# Swapping residues on a minibinder against a Terrisporobacter C-GCAxxG-C-C family protein

The starting design is a 64-residue helical minibinder that lays its first and third helices against a C-GCAxxG-C-C family protein from Terrisporobacter. All structures and binding changes here are computed, and none has been checked by measurement.

Target sequence: MNELEIKNLFEQGYNCGQVVLTYYAEKLNLDEEMALKITSGLGGGMFSGDSCGAVVAAVIAIGLKYGYYEESDLKVSKDLCTAKTLQFRHEFSEKFGSCMCKELLEYDISIPEEKEKVFASGKLLEFCPCLVKEAINILDEIL

Starting binder: QSLEERIRKHREAFLTLYYYFYFQKGMSAEEAREAALRVMKENGWEKNPDNPDEFVRNVLRKLQ

Structure prediction before any mutation:
């Protein structure tokens, strides 16, 4: 998936997390409608400038492959899932300096004046696609 | 299996173990790298280079 395709999905109203998780839905045996629903709250760092929606959705995707739930192998599965999750977060932070929406955009969208500045800047359509693209690049190595 | 595929599988197993030692065991980057390489050799990655996830699971079980 290239940045232009991602930008087009944003223009249709999808958030970063929805794009990331739906891209892997078939590979992870997750229904597409369900993928869209569970990531709906991830836009704009949960609408608060918190963790980047692409990062959170990537962590969810890792959980779908490596999640730990069986008591008999719980610690091993937890250690593996944790290692994969921290690998993703580390590599993403190495590229962009942060996993937080407000730090990545350099504006806190939970503050109305700063949200207007971000919208006017064009970053949501011109920068955020590269965040999704990099999340996908890293996930292709993990999943 | 191509050389490129073998290199990618080795790197996947190595990085998973590296991040385990680095973040979860609190080793320095150099110590984590050395520990990951040692564990891969000691647990026979060369004999069983086909499934990095299963290899790492088996290693983690032994480390408990």
């Amino acid at each position: 998936m290239n940045e232009l395709e991602i930008k087009n999905l944003f223009e249709q109203g999808y958030n970063c997390g929805q794009v990331v998780l739906t891209y892997y839905a078939e590979k992870l045996n997750l229904d597409e409608e369900m993928a869209l629903k569970i990531t709906s709250g991830l836009g704009g760092g949960m609408f608060s400038g918190d963790s980047c929606g692409a990062v959170v959705a990537a962590v969810i995707a890792i959980g779908l492959k490596y999640g730990y739930y069986e008591e008999s192998d719980l610690k091993v599965s937890k250690d593996l899932c944790t290692a994969k999750t921290l690998q993703f977060r580390h590599e993403f932070s190495e590229k962009f300096g942060s996993c937080m929406c407000k730090e990545l955009l350099e504006y806190d969208i939970s503050i109305p004046e700063e949200k207007e500045k971000v919208f006017a800047s064009g970053k949501l359509l011109e920068f955020c696609p590269c965040l999704v693209k990099e999340a996908i690049n890293i996930l292709d190595e993990i999943l | 299996q191509s050389l490129e595929e073998r290199i990618r599988k080795h790197r996947e197993a190595f990085l998973t173990l590296y991040y385990y030692f680095y973040f979860q065991k609190g080793m320095s980057a150099e110590e984590a790298r050395e520990a990951a390489l040692r564990v891969m050799k000691e647990n026979g990655w060369e004999k069983n280079p086909d499934n990095p996830d299963e290899f790492v699971r088996n290693v983690l079980r032994k480390l408990q």

On binder helix 1, Arg11 forms a salt bridge with target Glu141, while Glu12 and Thr16 engage target Lys84. The binder's aromatic rings follow: Tyr19 lies against target Gln87 and His90, Tyr20 against Asp79, and Phe23 against Leu86 and His90. Binder Gln24 hydrogen-bonds to the backbone of target Asp79.

On binder helix 3, Asp53 meets target Tyr66 and Lys84, Arg57 and Arg61 both pair with target Asp73, and Leu60 rests on target Asp79 and Leu80. Each mutant is made from the template, meaning the best design so far, and compared with it.

## 1. Glu12→Arg, Leu15→His, Asp53→Asn, Leu60→Glu

If Glu12→Arg, Leu15→His, Asp53→Asn and Leu60→Glu were made, binding would probably be severely compromised. The template stays.

The mutant has no reliable placement, so only the old contacts offer clues. Binder Glu12 and Asp53 both pair with target Lys84, and both lose their negative charge. Binder Glu60 also puts an acid where leucine touches target Asp79. Either change could hurt, but they are not separated here.

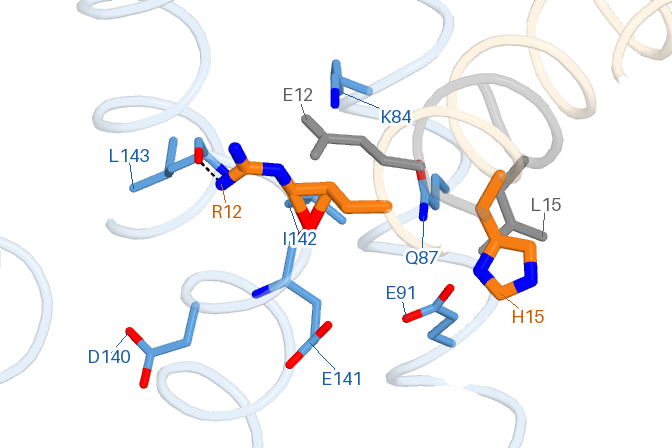
Glu12→Arg and Leu15→His near target Lys84, Gln87 and Glu141, with old side chains gray, new ones orange and target residues blue. The close-ups each come from a single predicted structure, whose polar contacts are dashed; the text counts only contacts that most of the models share.

## 2. Arg8→Lys, Leu15→Asn, Arg57→His, Leu60→Trp

After Arg8→Lys, Leu15→Asn, Arg57→His and Leu60→Trp, the binder is predicted to show a large loss in affinity. None is kept.

In the template, binder Arg57 pairs with target Asp73, hydrogen-bonds to Ser77 and lies across Val76 and Leu80. Histidine is shorter and mostly neutral, so it probably cannot do all this, and tryptophan may crowd the space that binder Leu60 fills. With the new pose uncertain, both ideas remain inferences.

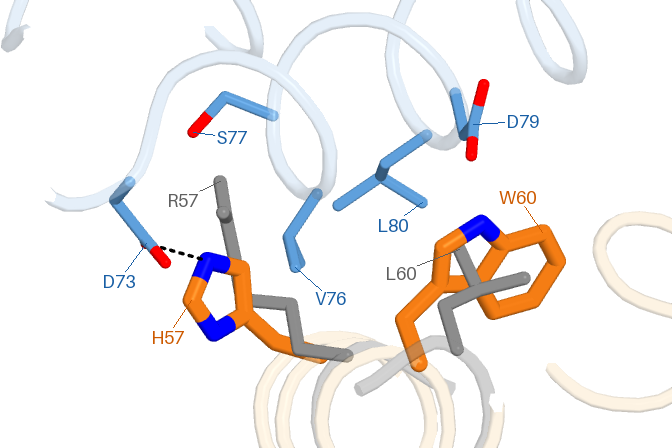
Arg57→His and Leu60→Trp beside target Asp73, Val76, Asp79 and Leu80.

## 3. Arg11→Ala, Glu12→Arg, Leu15→Met, Phe23→His

Here's the takeaway for Arg11→Ala, Glu12→Arg, Leu15→Met and Phe23→His: predicted binding holds about steady. The template is unchanged.

The salt bridges from binder positions 11 and 12 disappear, and His23 keeps target Leu86 but loses His90. Binder Arg12 hydrogen-bonds to target Tyr66 and the backbone of Ile142 and Leu143, though it sits near the like charges of Lys65 and Lys84. Binder Met15 only grazes the target, as leucine does. Gains and losses may be cancelling.

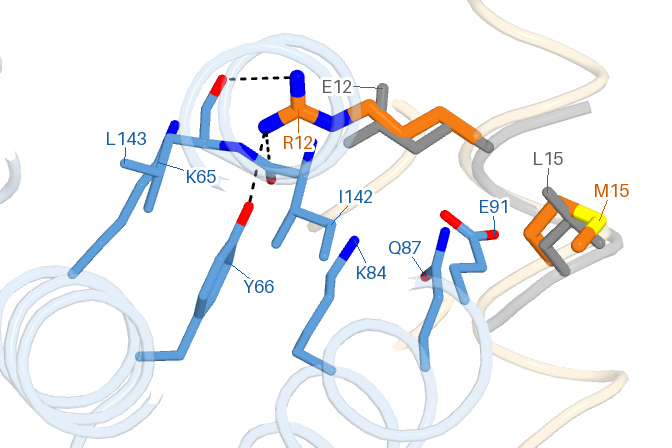
Glu12→Arg and Leu15→Met with target Lys65, Tyr66, Lys84, Gln87, Ile142 and Leu143.

## 4. Leu15→Met, Asp53→Glu, Arg57→Lys, Arg61→Gly

With Leu15→Met, Asp53→Glu, Arg57→Lys and Arg61→Gly in place, binding would probably be compromised. The mutant is set aside.

No dependable complex emerges. Both binder arginines that pair with target Asp73 are replaced, one by a glycine that has no side chain and tends to loosen helices. Lengthening binder Asp53 could also disturb its fit with target Tyr66 and Lys84.

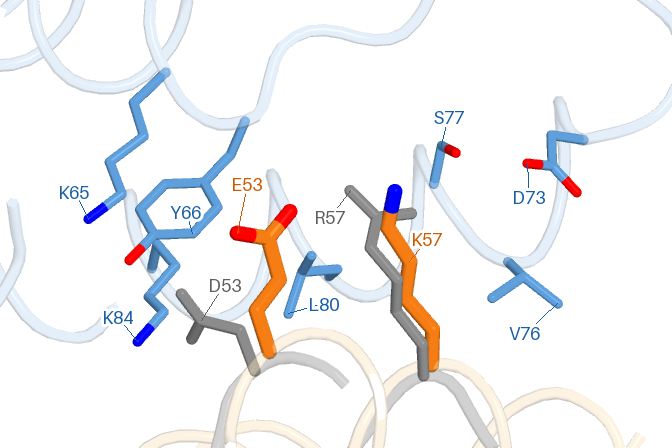
Arg57→Lys and Asp53→Glu among target Tyr66, Asp73, Ser77 and Lys84.

## 5. Gln24→Asp

After Gln24→Asp, the binder is expected to lose affinity relative to the template. Gln24 stays.

Its amide hydrogen-bonds to the backbone of target Asp79, and the side chain touches Thr82. Aspartate is shorter, cannot donate a hydrogen bond, and would bring negative charge toward Asp79. That plausibly explains the loss, although the mutant's own contacts are unresolved.

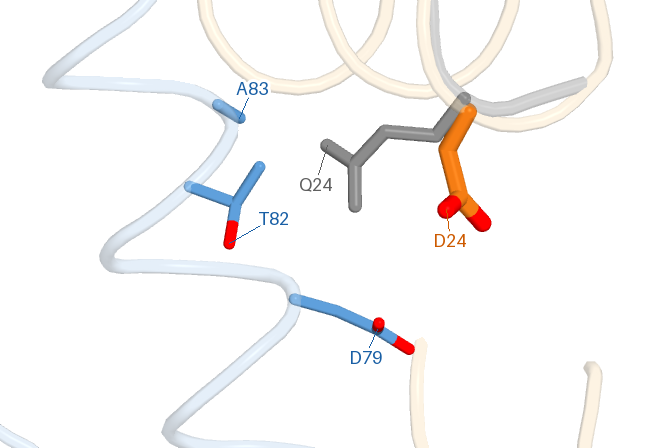
Gln24→Asp next to target Asp79, Thr82 and Ala83.

## 6. Tyr20→Asn

The takeaway for Tyr20→Asn: modelled binding deteriorates sharply. Tyr20 is retained.

The ring rests against target Asp79, a contact that looks modest, yet this swap alone leaves the binder without a trustworthy pose. A small polar amide probably cannot fill the same space, and the ring may also support the binder's fold.

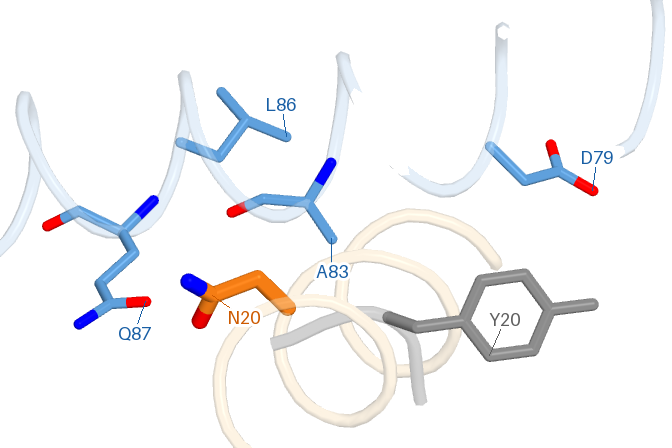
Tyr20→Asn laid onto the earlier design's pose, with target Asp79, Ala83, Leu86 and Gln87.

## 7. Leu15→Val, Tyr19→Thr, Gln24→Lys, Gln64→Met

If Leu15→Val, Tyr19→Thr, Gln24→Lys and Gln64→Met were made, binding would probably be much weaker. The template stands.

The binder gives up the ring that covers target Gln87 and His90, along with the glutamine that reaches the Asp79 backbone. Valine and threonine also branch close to the main chain, which helices tolerate poorly. The mutant cannot be placed with confidence, and no single swap can be blamed.

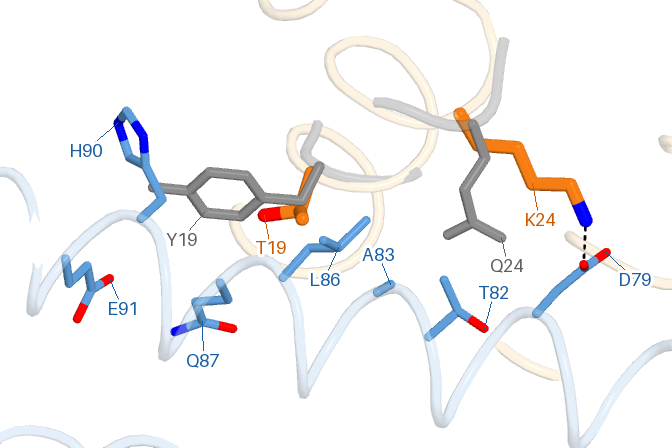
Tyr19→Thr and Gln24→Lys facing target Asp79, Thr82, Gln87 and His90.

## 8. Tyr19→Phe, Phe23→Val, Leu60→Met, Gln64→Asn

After Tyr19→Phe, Phe23→Val, Leu60→Met and Gln64→Asn, computed affinity falls far below the template's. All four are dropped.

These swaps leave charge alone but alter shape. Valine may be too small to span target Leu86 and His90 as binder Phe23 does, and flexible methionine may sit less snugly on target Leu80. There is no firm pose against which to check either idea.

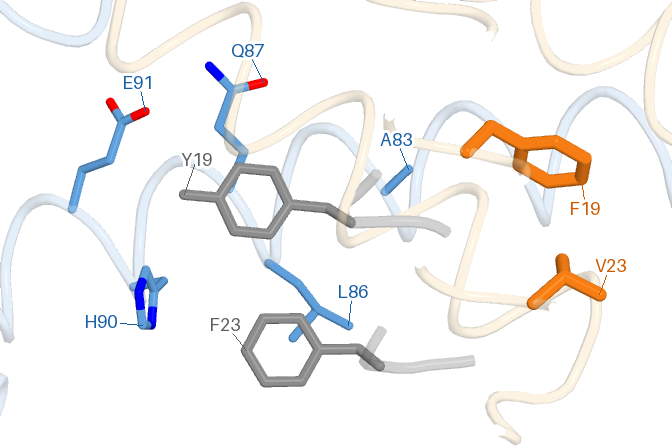
Tyr19→Phe and Phe23→Val laid onto the earlier design's pose, near target Leu86, Gln87 and His90.

## 9. Glu12→Lys

Here's the takeaway for Glu12→Lys: predicted binding improves greatly. This mutant becomes the template.

Binder position 12 trades its salt bridge with target Lys84 for a hydrogen bond to the backbone of Leu143, the last residue of the target chain shown. Elsewhere, binder Gln64 gains hydrogen bonds to target Lys75 and Asp79.

Exposed backbone oxygens at the end of a helix suit a positive side chain, which may outweigh repulsion from nearby target Lys65. Arg12 reaches the same spot in mutant 3 without a net gain, perhaps because its companion swaps offset it or because arginine fits less well.

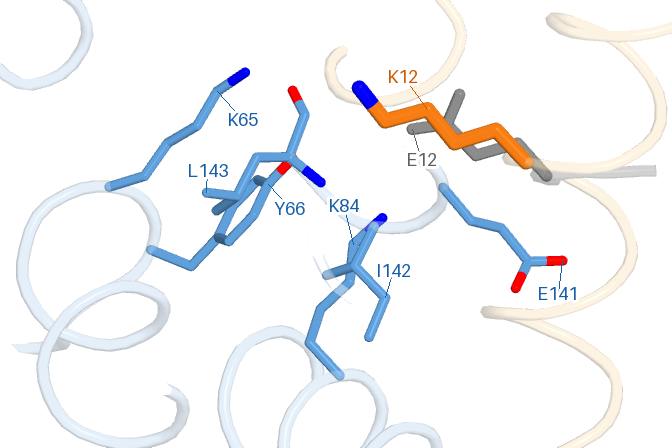
Glu12→Lys with target Lys65, Lys84, Ile142 and Leu143.

## 10. Ala29→Glu

If Ala29→Glu were made, binding would probably be about the same. The template keeps alanine.

Position 29 lies on binder helix 2, and neither side chain makes lasting contact with the target, so the added charge appears to have nothing there to act on.

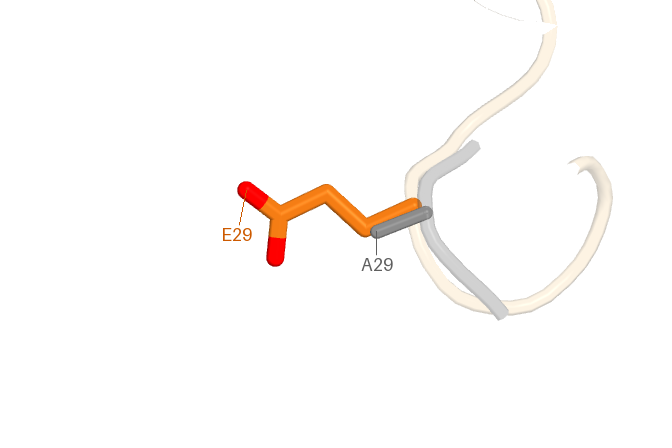
Ala29→Glu, with no target residue close enough to draw.

## 11. Leu3→Glu, Lys9→Asn, Leu15→Lys, Asn58→Leu

After Leu3→Glu, Lys9→Asn, Leu15→Lys and Asn58→Leu, the binder is predicted to gain affinity over the template. All four swaps carry forward alongside Lys12.

In the outgoing template, binder Leu15 leans on target Glu141 but cannot answer its charge. Lys15 forms salt bridges with both target Glu91 and Glu141 and lies along Gln87. Binder Tyr19 gains a hydrogen bond to target Glu91, while Gln64 loses its bonds to target Lys75 and Asp79.

The other swapped positions have no stable target contacts. Lys15 thus offers the most visible explanation, but it is not tested alone, and the others could act through the fold.

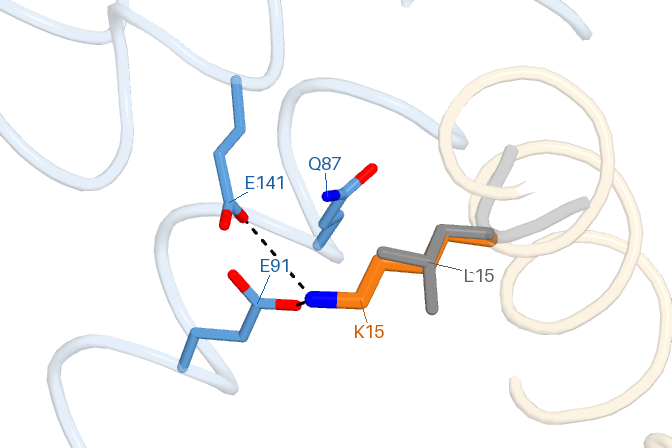
Leu15→Lys with target Gln87, Glu91 and Glu141.

## 12. Ala29→Glu

The takeaway for Ala29→Glu on the new template: computed binding holds roughly steady. The swap is not adopted.

Binder residue 29 again stays clear of the target. Binder Lys15 settles against target Glu141, already its salt-bridge partner, with no evident benefit.

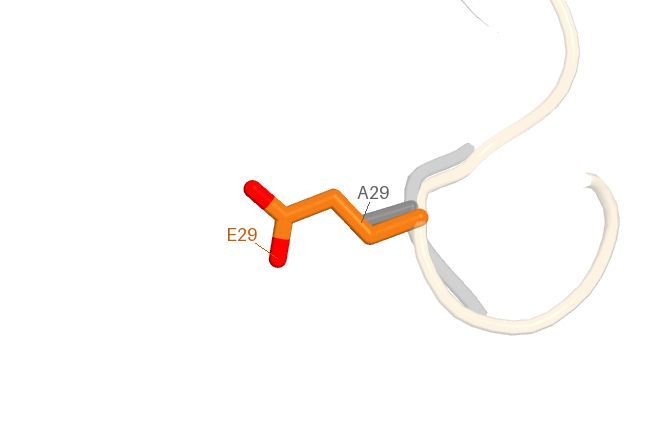
Ala29→Glu on the binder, with no target residue within drawing range.

## 13. Lys15→Glu, Tyr19→Asp, Phe23→Tyr, Gln64→Lys

Were Lys15→Glu, Tyr19→Asp, Phe23→Tyr and Gln64→Lys made, binding would probably suffer badly. The template remains.

Binder positions 15 and 19 both engage target Glu91, and position 15 also pairs with Glu141. Making them acidic would likely turn attraction into repulsion, besides removing the ring over target His90. This reading rests on the template's contacts, since the mutant has no convincing pose.

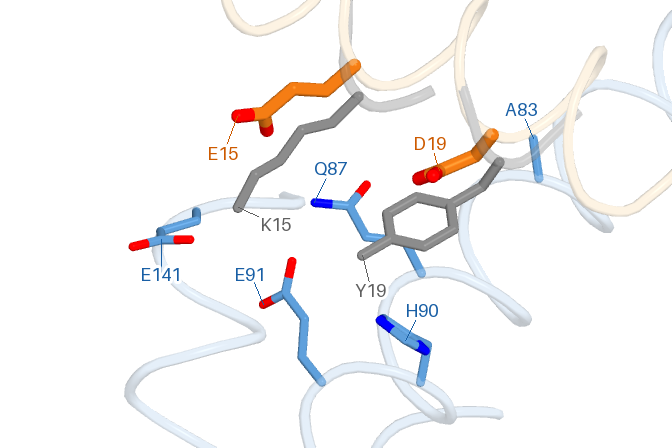
Tyr19→Asp and Lys15→Glu near target Gln87, His90, Glu91 and Glu141.

## 14. Tyr19→Phe, Tyr20→Arg, Arg57→Lys, Arg61→Asp

After Tyr19→Phe, Tyr20→Arg, Arg57→Lys and Arg61→Asp, the binder is expected to show a large loss in affinity. Nothing carries forward.

Binder Lys57 and Asp61 still touch target Val76, but both salt bridges to Asp73 are gone, as is the hydrogen bond to Ser77. Binder Phe19 lacks the hydroxyl that bonds to target Glu91, and Gln24 loses its hold on the target backbone. Binder Arg20 does pair with target Asp79, though close to the like charge of Lys75. That new bridge apparently cannot repay the combined losses.

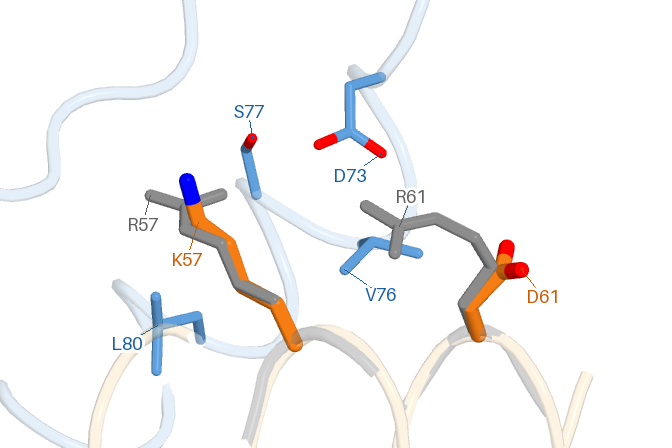
Arg57→Lys and Arg61→Asp beside target Asp73, Val76, Ser77 and Leu80.

## 15. Ile7→Leu

Here's the takeaway for Ile7→Leu: predicted binding stays about level. Ile7 remains.

This helix 1 position makes no persistent target contact with either side chain, and the two are alike in size and hydrophobicity. Binder Lys12 picks up a hydrogen bond to target Tyr66 without shifting the outcome.

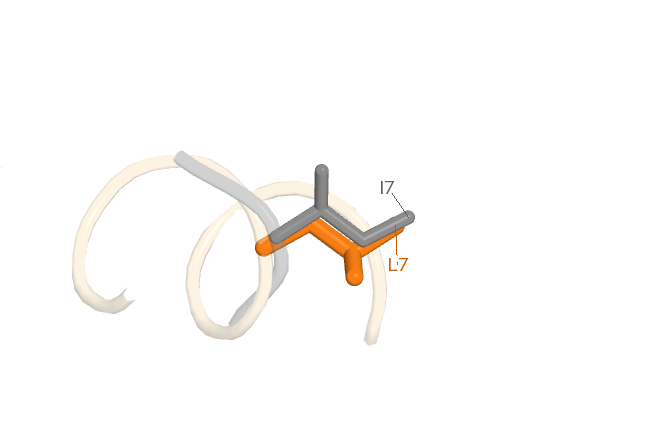
Ile7→Leu, with no target residue near enough to appear.

## 16. Gln64→Tyr

If Gln64→Tyr were made, binding would probably be essentially untouched. The template keeps glutamine.

At the binder's tail, Gln64 only brushes target Lys75 and Val76. Tyrosine lies against both and hydrogen-bonds to target Asp79 and the Lys75 backbone. The added contacts do not explain the flat result, though ordering a loose chain end may cost what they earn.

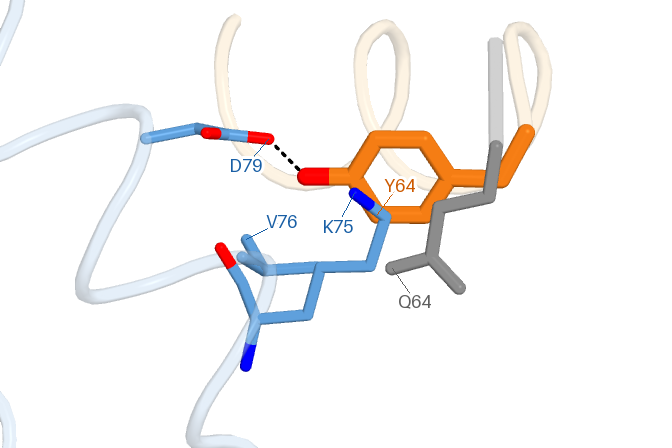
Gln64→Tyr with target Lys75, Val76 and Asp79.

## The final design

The best design overall is mutant 11: QSEEERIRNHRKAFKTLYYYFYFQKGMSAEEAREAALRVMKENGWEKNPDNPDEFVRLVLRKLQ

It carries Leu3→Glu, Lys9→Asn, Glu12→Lys, Leu15→Lys and Asn58→Leu. Its interface is modelled with confidence, and it is predicted to bind far better than the starting design.

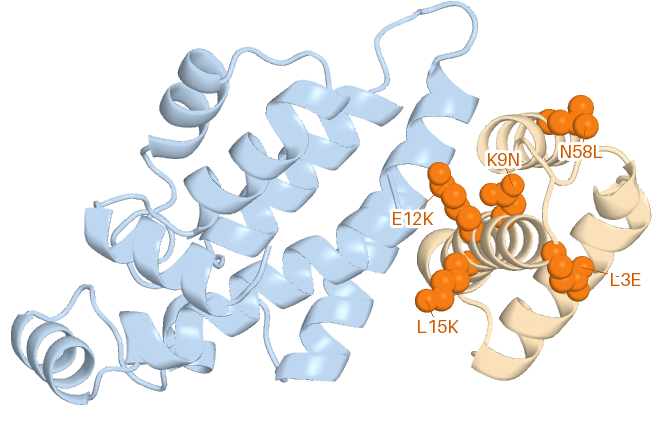
The whole final complex, with the target pale blue, the binder pale orange and side chains that differ from the start as orange spheres.

## What this target wants from a binder

On binder helix 1, the predictions favor lysine at position 12, reaching the backbone of target Ile142 and Leu143. This is the only gain traced to a single swap. They also favor lysine at 15, between target Glu91 and Glu141, though that evidence comes from a group of swaps. Single swaps support keeping a large ring at 20 and glutamine at 24, both by target Asp79. Binder Thr16, Tyr19 and Phe23 complete this face, with a hydroxyl for target Lys84 and rings for Leu86, Gln87 and His90.

On binder helix 3, the favored set is aspartate at 53 for target Tyr66 and Lys84, arginines at 57 and 61 for target Asp73, and hydrophobic Val56 and Leu60 over target Leu80. Every mutant that alters this set is predicted to bind worse, although each carries several swaps.

The predictions argue against shrinking the interface rings and against placing acids opposite target Asp73, Asp79, Glu91 or Glu141. They show little to gain from the swaps tried alone at binder positions 7, 29 and 64, even when new contacts appear.